# Editing a nanobody against a bacterial DUF4258 protein

The target is a bacterial protein containing a DUF4258 domain. The site is mostly loops, with a few strand residues, and mixes exposed proline and leucine side chains with charged ones.

Target sequence: MNYDTIRQCVQGCRFTDHARREMETEPLGRISVDEILGVLDSGGIIEEYPDDGPYPSCLIFGRTQEGRPLHVVCAPVVDEGRLIIITVYQPDPARWEADWRRRKVR

The binder is a nanobody of 120 residues, starting from this sequence: QVQLQESGGGLVQPGGSLRLSCAASGFTLSSYSMYWVRQAPEKGLEWVSTISSDRNTTYYKDSVKGRFTVSRDNAKNTLYLQMNSLKPEDAAQYYCATLETKGDVRYAYRGQGTQVTVSS

All structures and binding outcomes here are computed predictions, not measurements. Numbering is sequential along each chain and follows no antibody scheme.

In the starting model, the binder's framework residues Val37, Leu45 and Trp47 gather around target Leu28 and Gly29, while binder residues 61 to 63 meet target Glu66. Of the binder's variable loops, CDR3 lies by target Glu26 and Pro27, and CDR1 and CDR2 face the target stretch from Asp92 to Lys104. Each mutant is made from the best design so far and compared with it.

## CDR3 beside target Glu26 and Pro27

Arg106→His probably leaves the binder holding the target less tightly than the starting design does, according to the prediction. Binder Arg106 forms a salt bridge with target Glu26 and rests against Pro27. Histidine is shorter and mostly uncharged, but the mutant has no reliable modelled pose, so we cannot see which difference matters. Arginine stays.

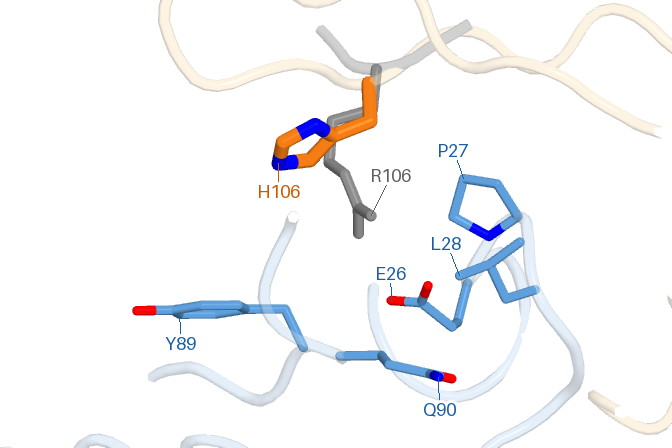
Arg106→His near target Glu26, Pro27 and Gln90, with the old side chain in gray, the new one in orange and target residues in blue. Each close-up shows one of several predicted models, with close polar atoms joined by dashes; the text counts only contacts that most of the models share.

The Arg106→Leu mutant is also predicted to bind less tightly than the starting design. Leucine could in principle cover target Pro27, though it cannot pair with Glu26. Again the binder cannot be placed with confidence, so the loss cannot be pinned on a particular contact. The edit is dropped.

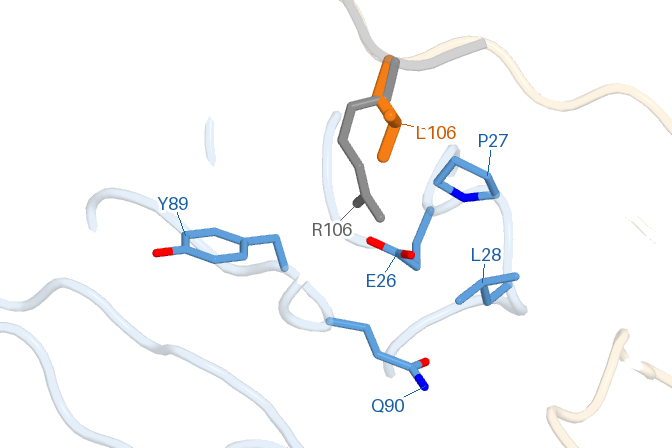
Arg106→Leu with target Glu26, Pro27, Leu28, Tyr89 and Gln90.

## CDR1 and CDR2

In the Ser33→Leu mutant, predicted recognition of the target is poorer than in the starting design. Binder Ser33, in CDR1, just grazes target Pro93 and Ala94, and with leucine the docking becomes uncertain. A plausible reading is that a larger, nonpolar side chain fits badly so close to this loop. Serine is retained.

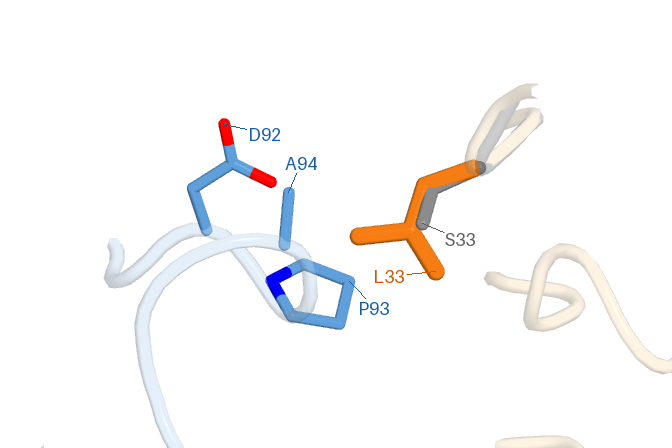
Ser33→Leu, laid onto the earlier design's pose, beside target Asp92, Pro93 and Ala94.

Against the target, the Ser31→Lys mutant is computed to perform better than the starting design. Neither residue makes a persistent target contact from this CDR1 position, and elsewhere binder Tyr35 loses its hydrogen bond to target Asp92. The contacts do not explain the gain. Lys31 is carried forward.

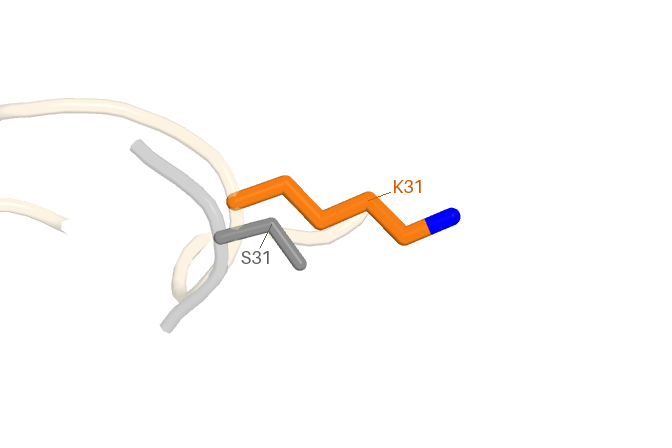
Ser31→Lys, with no target residue near enough to be drawn.

Asp54→Ala is expected to leave the binder gripping the target far less tightly than the best design so far. Binder Asp54, in CDR2, forms a salt bridge with target Lys104. Alanine removes the carboxylate, and no dependable pose remains, which suggests that this charge pair helps locate CDR2. Aspartate stays.

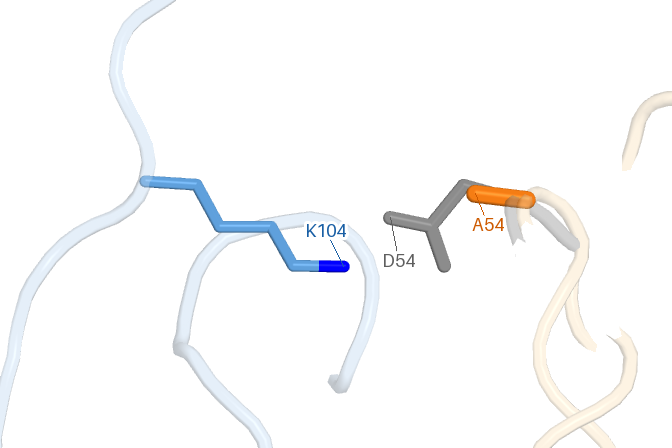
Asp54→Ala opposite target Lys104.

The Thr57→Asn mutant is predicted to bind more tightly than the best design so far. This CDR2 position only brushes target Ala98, before and after. Removing threonine's β-branch might suit the local backbone, but the contacts offer no explanation. Asn57 joins Lys31.

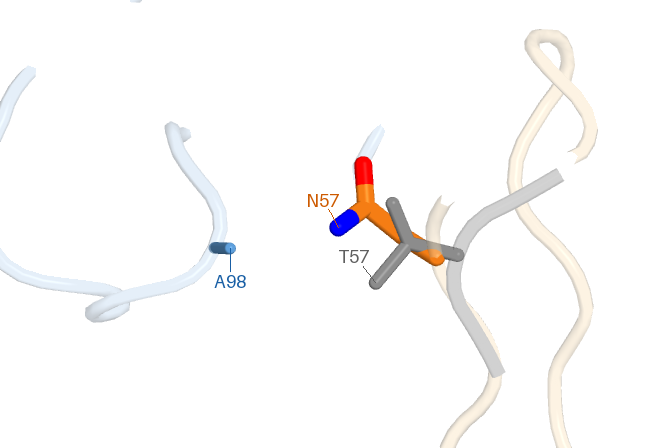
Thr57→Asn beside target Ala98.

## Around target Asp92 and Leu28

In the Thr101→Tyr mutant, modelled recognition is about equal to that of the best design so far. Binder Thr101, in CDR3, has no lasting contact, whereas tyrosine reaches far enough to hydrogen-bond to target Asp92 and lie against Asp92, Ala94 and Arg95. Elsewhere, binder Tyr35 gains contact with target Pro93, and binder Leu45 and Ser63 gain hydrogen bonds, while binder Trp47 loses its packing against target Leu28. The new contacts bring no clear net benefit, and the edit is not taken up.

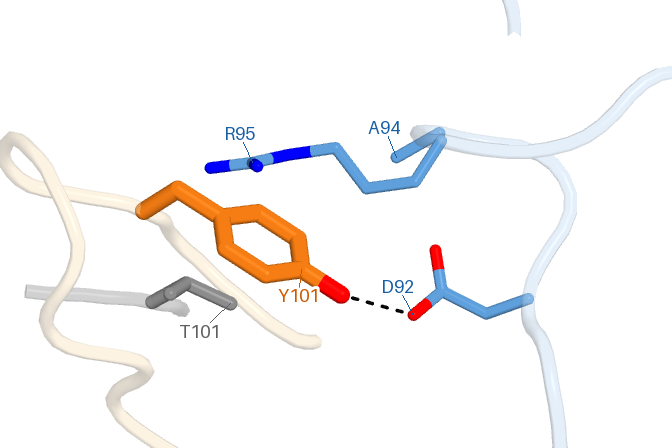
Thr101→Tyr with target Asp92, Ala94 and Arg95.

The Tyr35→Phe mutant performs better in the prediction than the best design so far. By this stage binder Tyr35, in CDR1, rests only against target Leu28, and phenylalanine covers both Leu28 and Pro93. Binder Ser33 now hydrogen-bonds to target Asp92 and the Ala94 backbone, and binder Arg106 to the backbone of target Gln90. Losing the hydroxyl may let the ring settle between the nonpolar side chains and bring Ser33 within reach of its partners. Phe35 is kept.

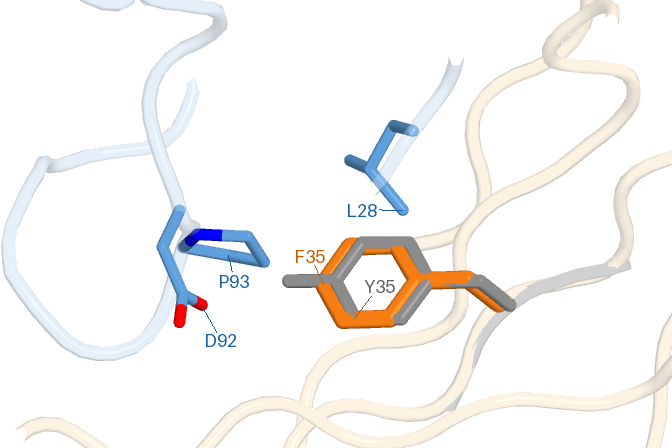
Tyr35→Phe among target Leu28, Asp92 and Pro93.

Leu99→Phe is predicted to leave the binder holding on much less tightly than the best design so far. Both side chains at this CDR3 position lie against target Pro27 and Leu28, but their surroundings change. Binder Arg106 switches its salt bridge from target Glu26 to Asp92, binder Ser33 loses its bond to the target Ala94 backbone, and binder Tyr59 comes off target Ala98. The larger ring seems to fit only by disturbing its neighbours, so leucine stays.

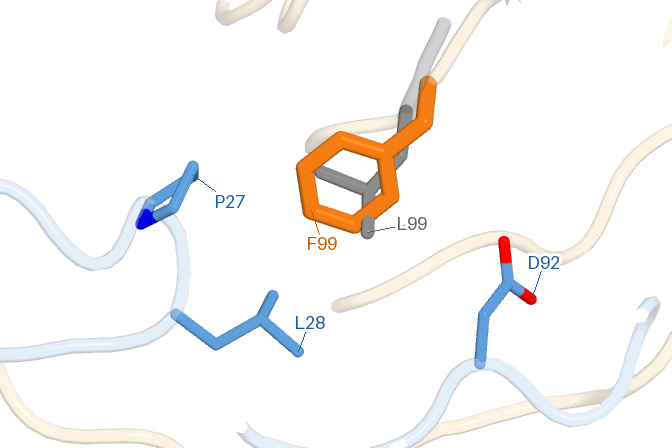
Leu99→Phe with target Pro27, Leu28 and Asp92.

Thr101→Tyr, now made in the design carrying Phe35, gives a mutant computed to bind more tightly than the best design so far. Threonine only skims target Arg95, while tyrosine hydrogen-bonds to Asp92 and lies along both residues. Binder Leu45 gains a backbone hydrogen bond with target Arg30, and binder Ser63 bonds to target Glu66. In exchange, binder Trp47 and Tyr59 lose their packing against target Leu28 and Ala98 respectively, and binder Arg106 releases target Gln90.

Tyr101 is carried forward. The backgrounds in which it was neutral and helpful differ only at binder position 35, so its value appears to depend on Phe35, perhaps through the way CDR1 meets target Asp92.

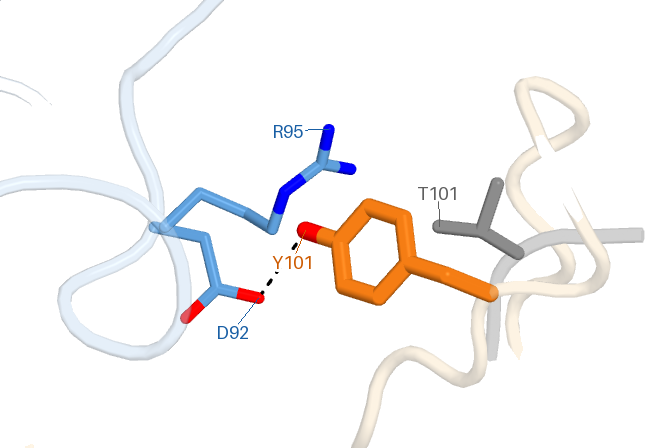
Thr101→Tyr beside target Asp92 and Arg95.

In the Tyr101→Asp mutant, predicted recognition is poorer than in the best design so far. Aspartate makes a salt bridge with target Arg95 but gives up the ring's packing and the hydrogen bond to Asp92. Binder Leu99 also leaves target Asp92, and binder Arg106 leaves target Pro27, although some earlier contacts return. The charge pair apparently cannot replace the ring, and a carboxylate near target Asp92 may be repelled. Tyrosine stays.

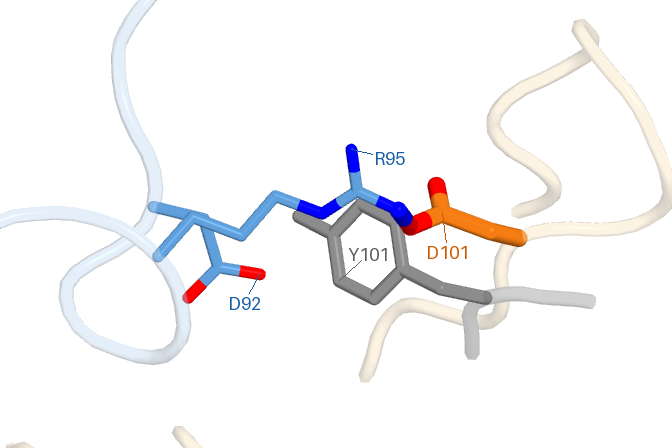
Tyr101→Asp beside target Asp92 and Arg95.

## The CDRs along target Pro27, Pro93 and Trp100

Against the target, the Arg106→Lys mutant is modelled as performing on par with the best design so far. Lysine keeps the contact with target Pro27 but, despite its charge, makes no salt bridge with Glu26. That bridge therefore looks dispensable in this background. With nothing gained, arginine remains.

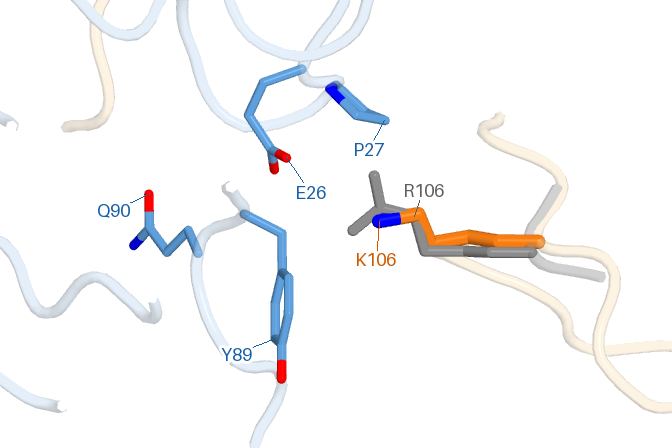
Arg106→Lys with target Glu26, Pro27, Tyr89 and Gln90.

Ser33→Tyr is expected to leave binding far weaker than in the best design so far. Binder Ser33 now sits against target Pro93 and hydrogen-bonds to Asp92 and the Ala94 backbone. The tyrosine mutant finds no trustworthy pose. Its ring probably crowds the loop and carries the hydroxyl well past serine's partners. The edit is discarded.

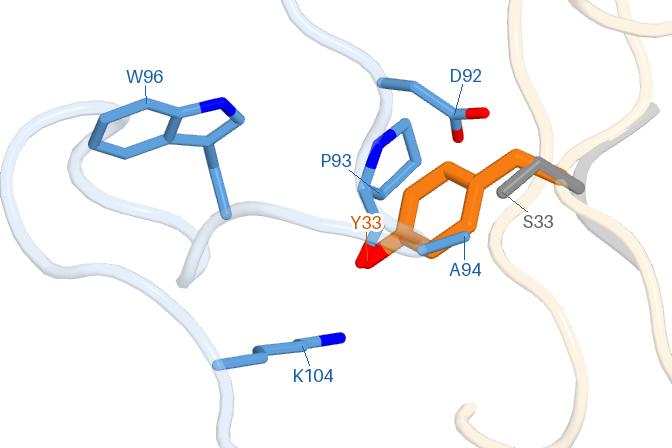
Ser33→Tyr, laid onto the earlier design's pose, with target Asp92, Pro93, Ala94, Trp96 and Lys104.

The Tyr59→Pro mutant is predicted to bind about as tightly as the best design so far. Binder Tyr59, in CDR2, leans on target Trp100, which proline hardly reaches. Binder Asn57, however, now lies against target Ala98 and Trp100, and may make up for the missing ring. Tyr59 is retained.

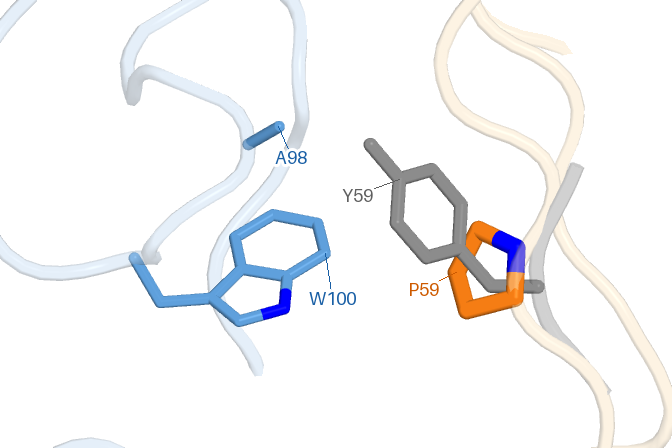
Tyr59→Pro near target Ala98 and Trp100.

In the Arg106→Met mutant, computed recognition roughly matches that of the best design so far. Methionine, like lysine, keeps the contact with target Pro27 without bridging to Glu26, and it has no charge at all. A long, flexible side chain may be what counts here. That would fit the losses with histidine and leucine, though those were made in the starting design and are not strictly comparable. Arginine stays.

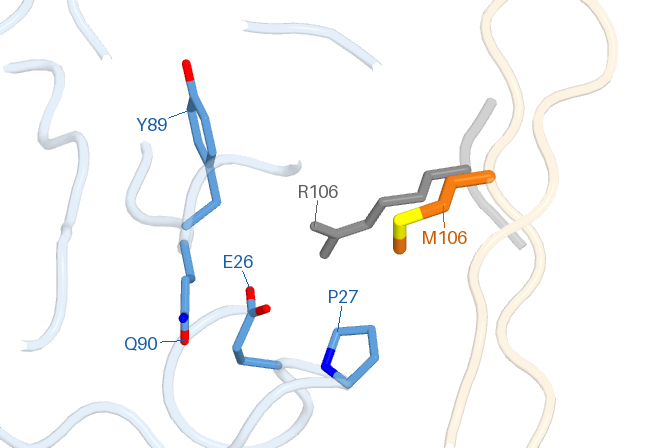
Arg106→Met with target Glu26, Pro27, Tyr89 and Gln90.

The Ser33→Thr mutant is predicted to perform far worse than the best design so far. Threonine still touches target Pro93 but loses the hydrogen bonds to Asp92 and the Ala94 backbone. New bonds from binder Arg106 and Arg110 to the target backbone, at Gln90 and Pro27, do not compensate. The added methyl group probably turns the hydroxyl away from its partners, in keeping with the lack of room suggested by leucine and tyrosine. Serine is kept.

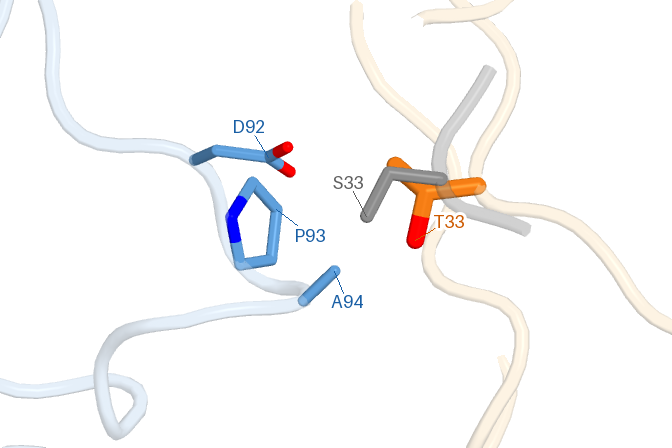
Ser33→Thr beside target Asp92, Pro93 and Ala94.

## The whole interface

The best design overall is Ser31→Lys/Tyr35→Phe/Thr57→Asn/Thr101→Tyr. It is predicted to bind far better than the starting design, and its interface is modelled with confidence.

Final sequence: QVQLQESGGGLVQPGGSLRLSCAASGFTLSKYSMFWVRQAPEKGLEWVSTISSDRNNTYYKDSVKGRFTVSRDNAKNTLYLQMNSLKPEDAAQYYCATLEYKGDVRYAYRGQGTQVTVSS

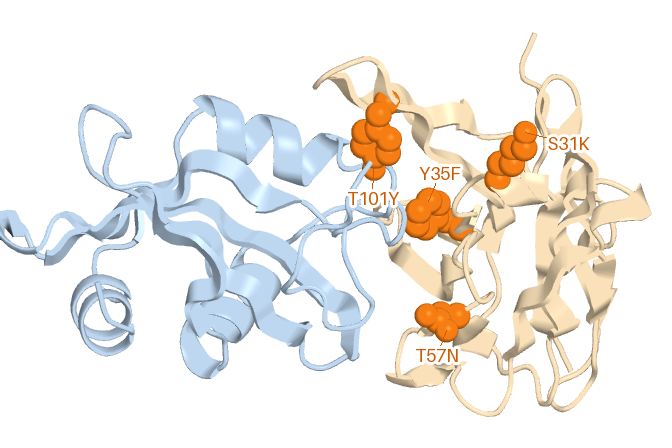
The final complex, with the target in pale blue, the binder in pale orange and the side chains that differ from the start as orange spheres.

The predictions favor a binder that fits closely around the target loop from Asp92 to Arg95. That means serine at binder position 33, phenylalanine at 35 against target Leu28 and Pro93, and, with Phe35 present, tyrosine at 101. They also favor binder Asp54 opposite target Lys104 and binder Leu99 against target Pro27. Binder Lys31 and Asn57 help for reasons the contacts leave open.

In the later designs, binder position 106 accepts long side chains, charged or neutral, and position 59 tolerates proline. The binder's framework supplies the rest of the modelled interface, with nonpolar Val37, Leu45 and Trp47 around target Leu28 to Arg30 and polar residues 61 to 63 at target Glu66, though no mutant tests these.

The predictions argue against enlarging binder Ser33, even by a methyl group, putting phenylalanine at 99, removing the carboxylate at 54, or trading the ring at 101 for an aspartate salt bridge.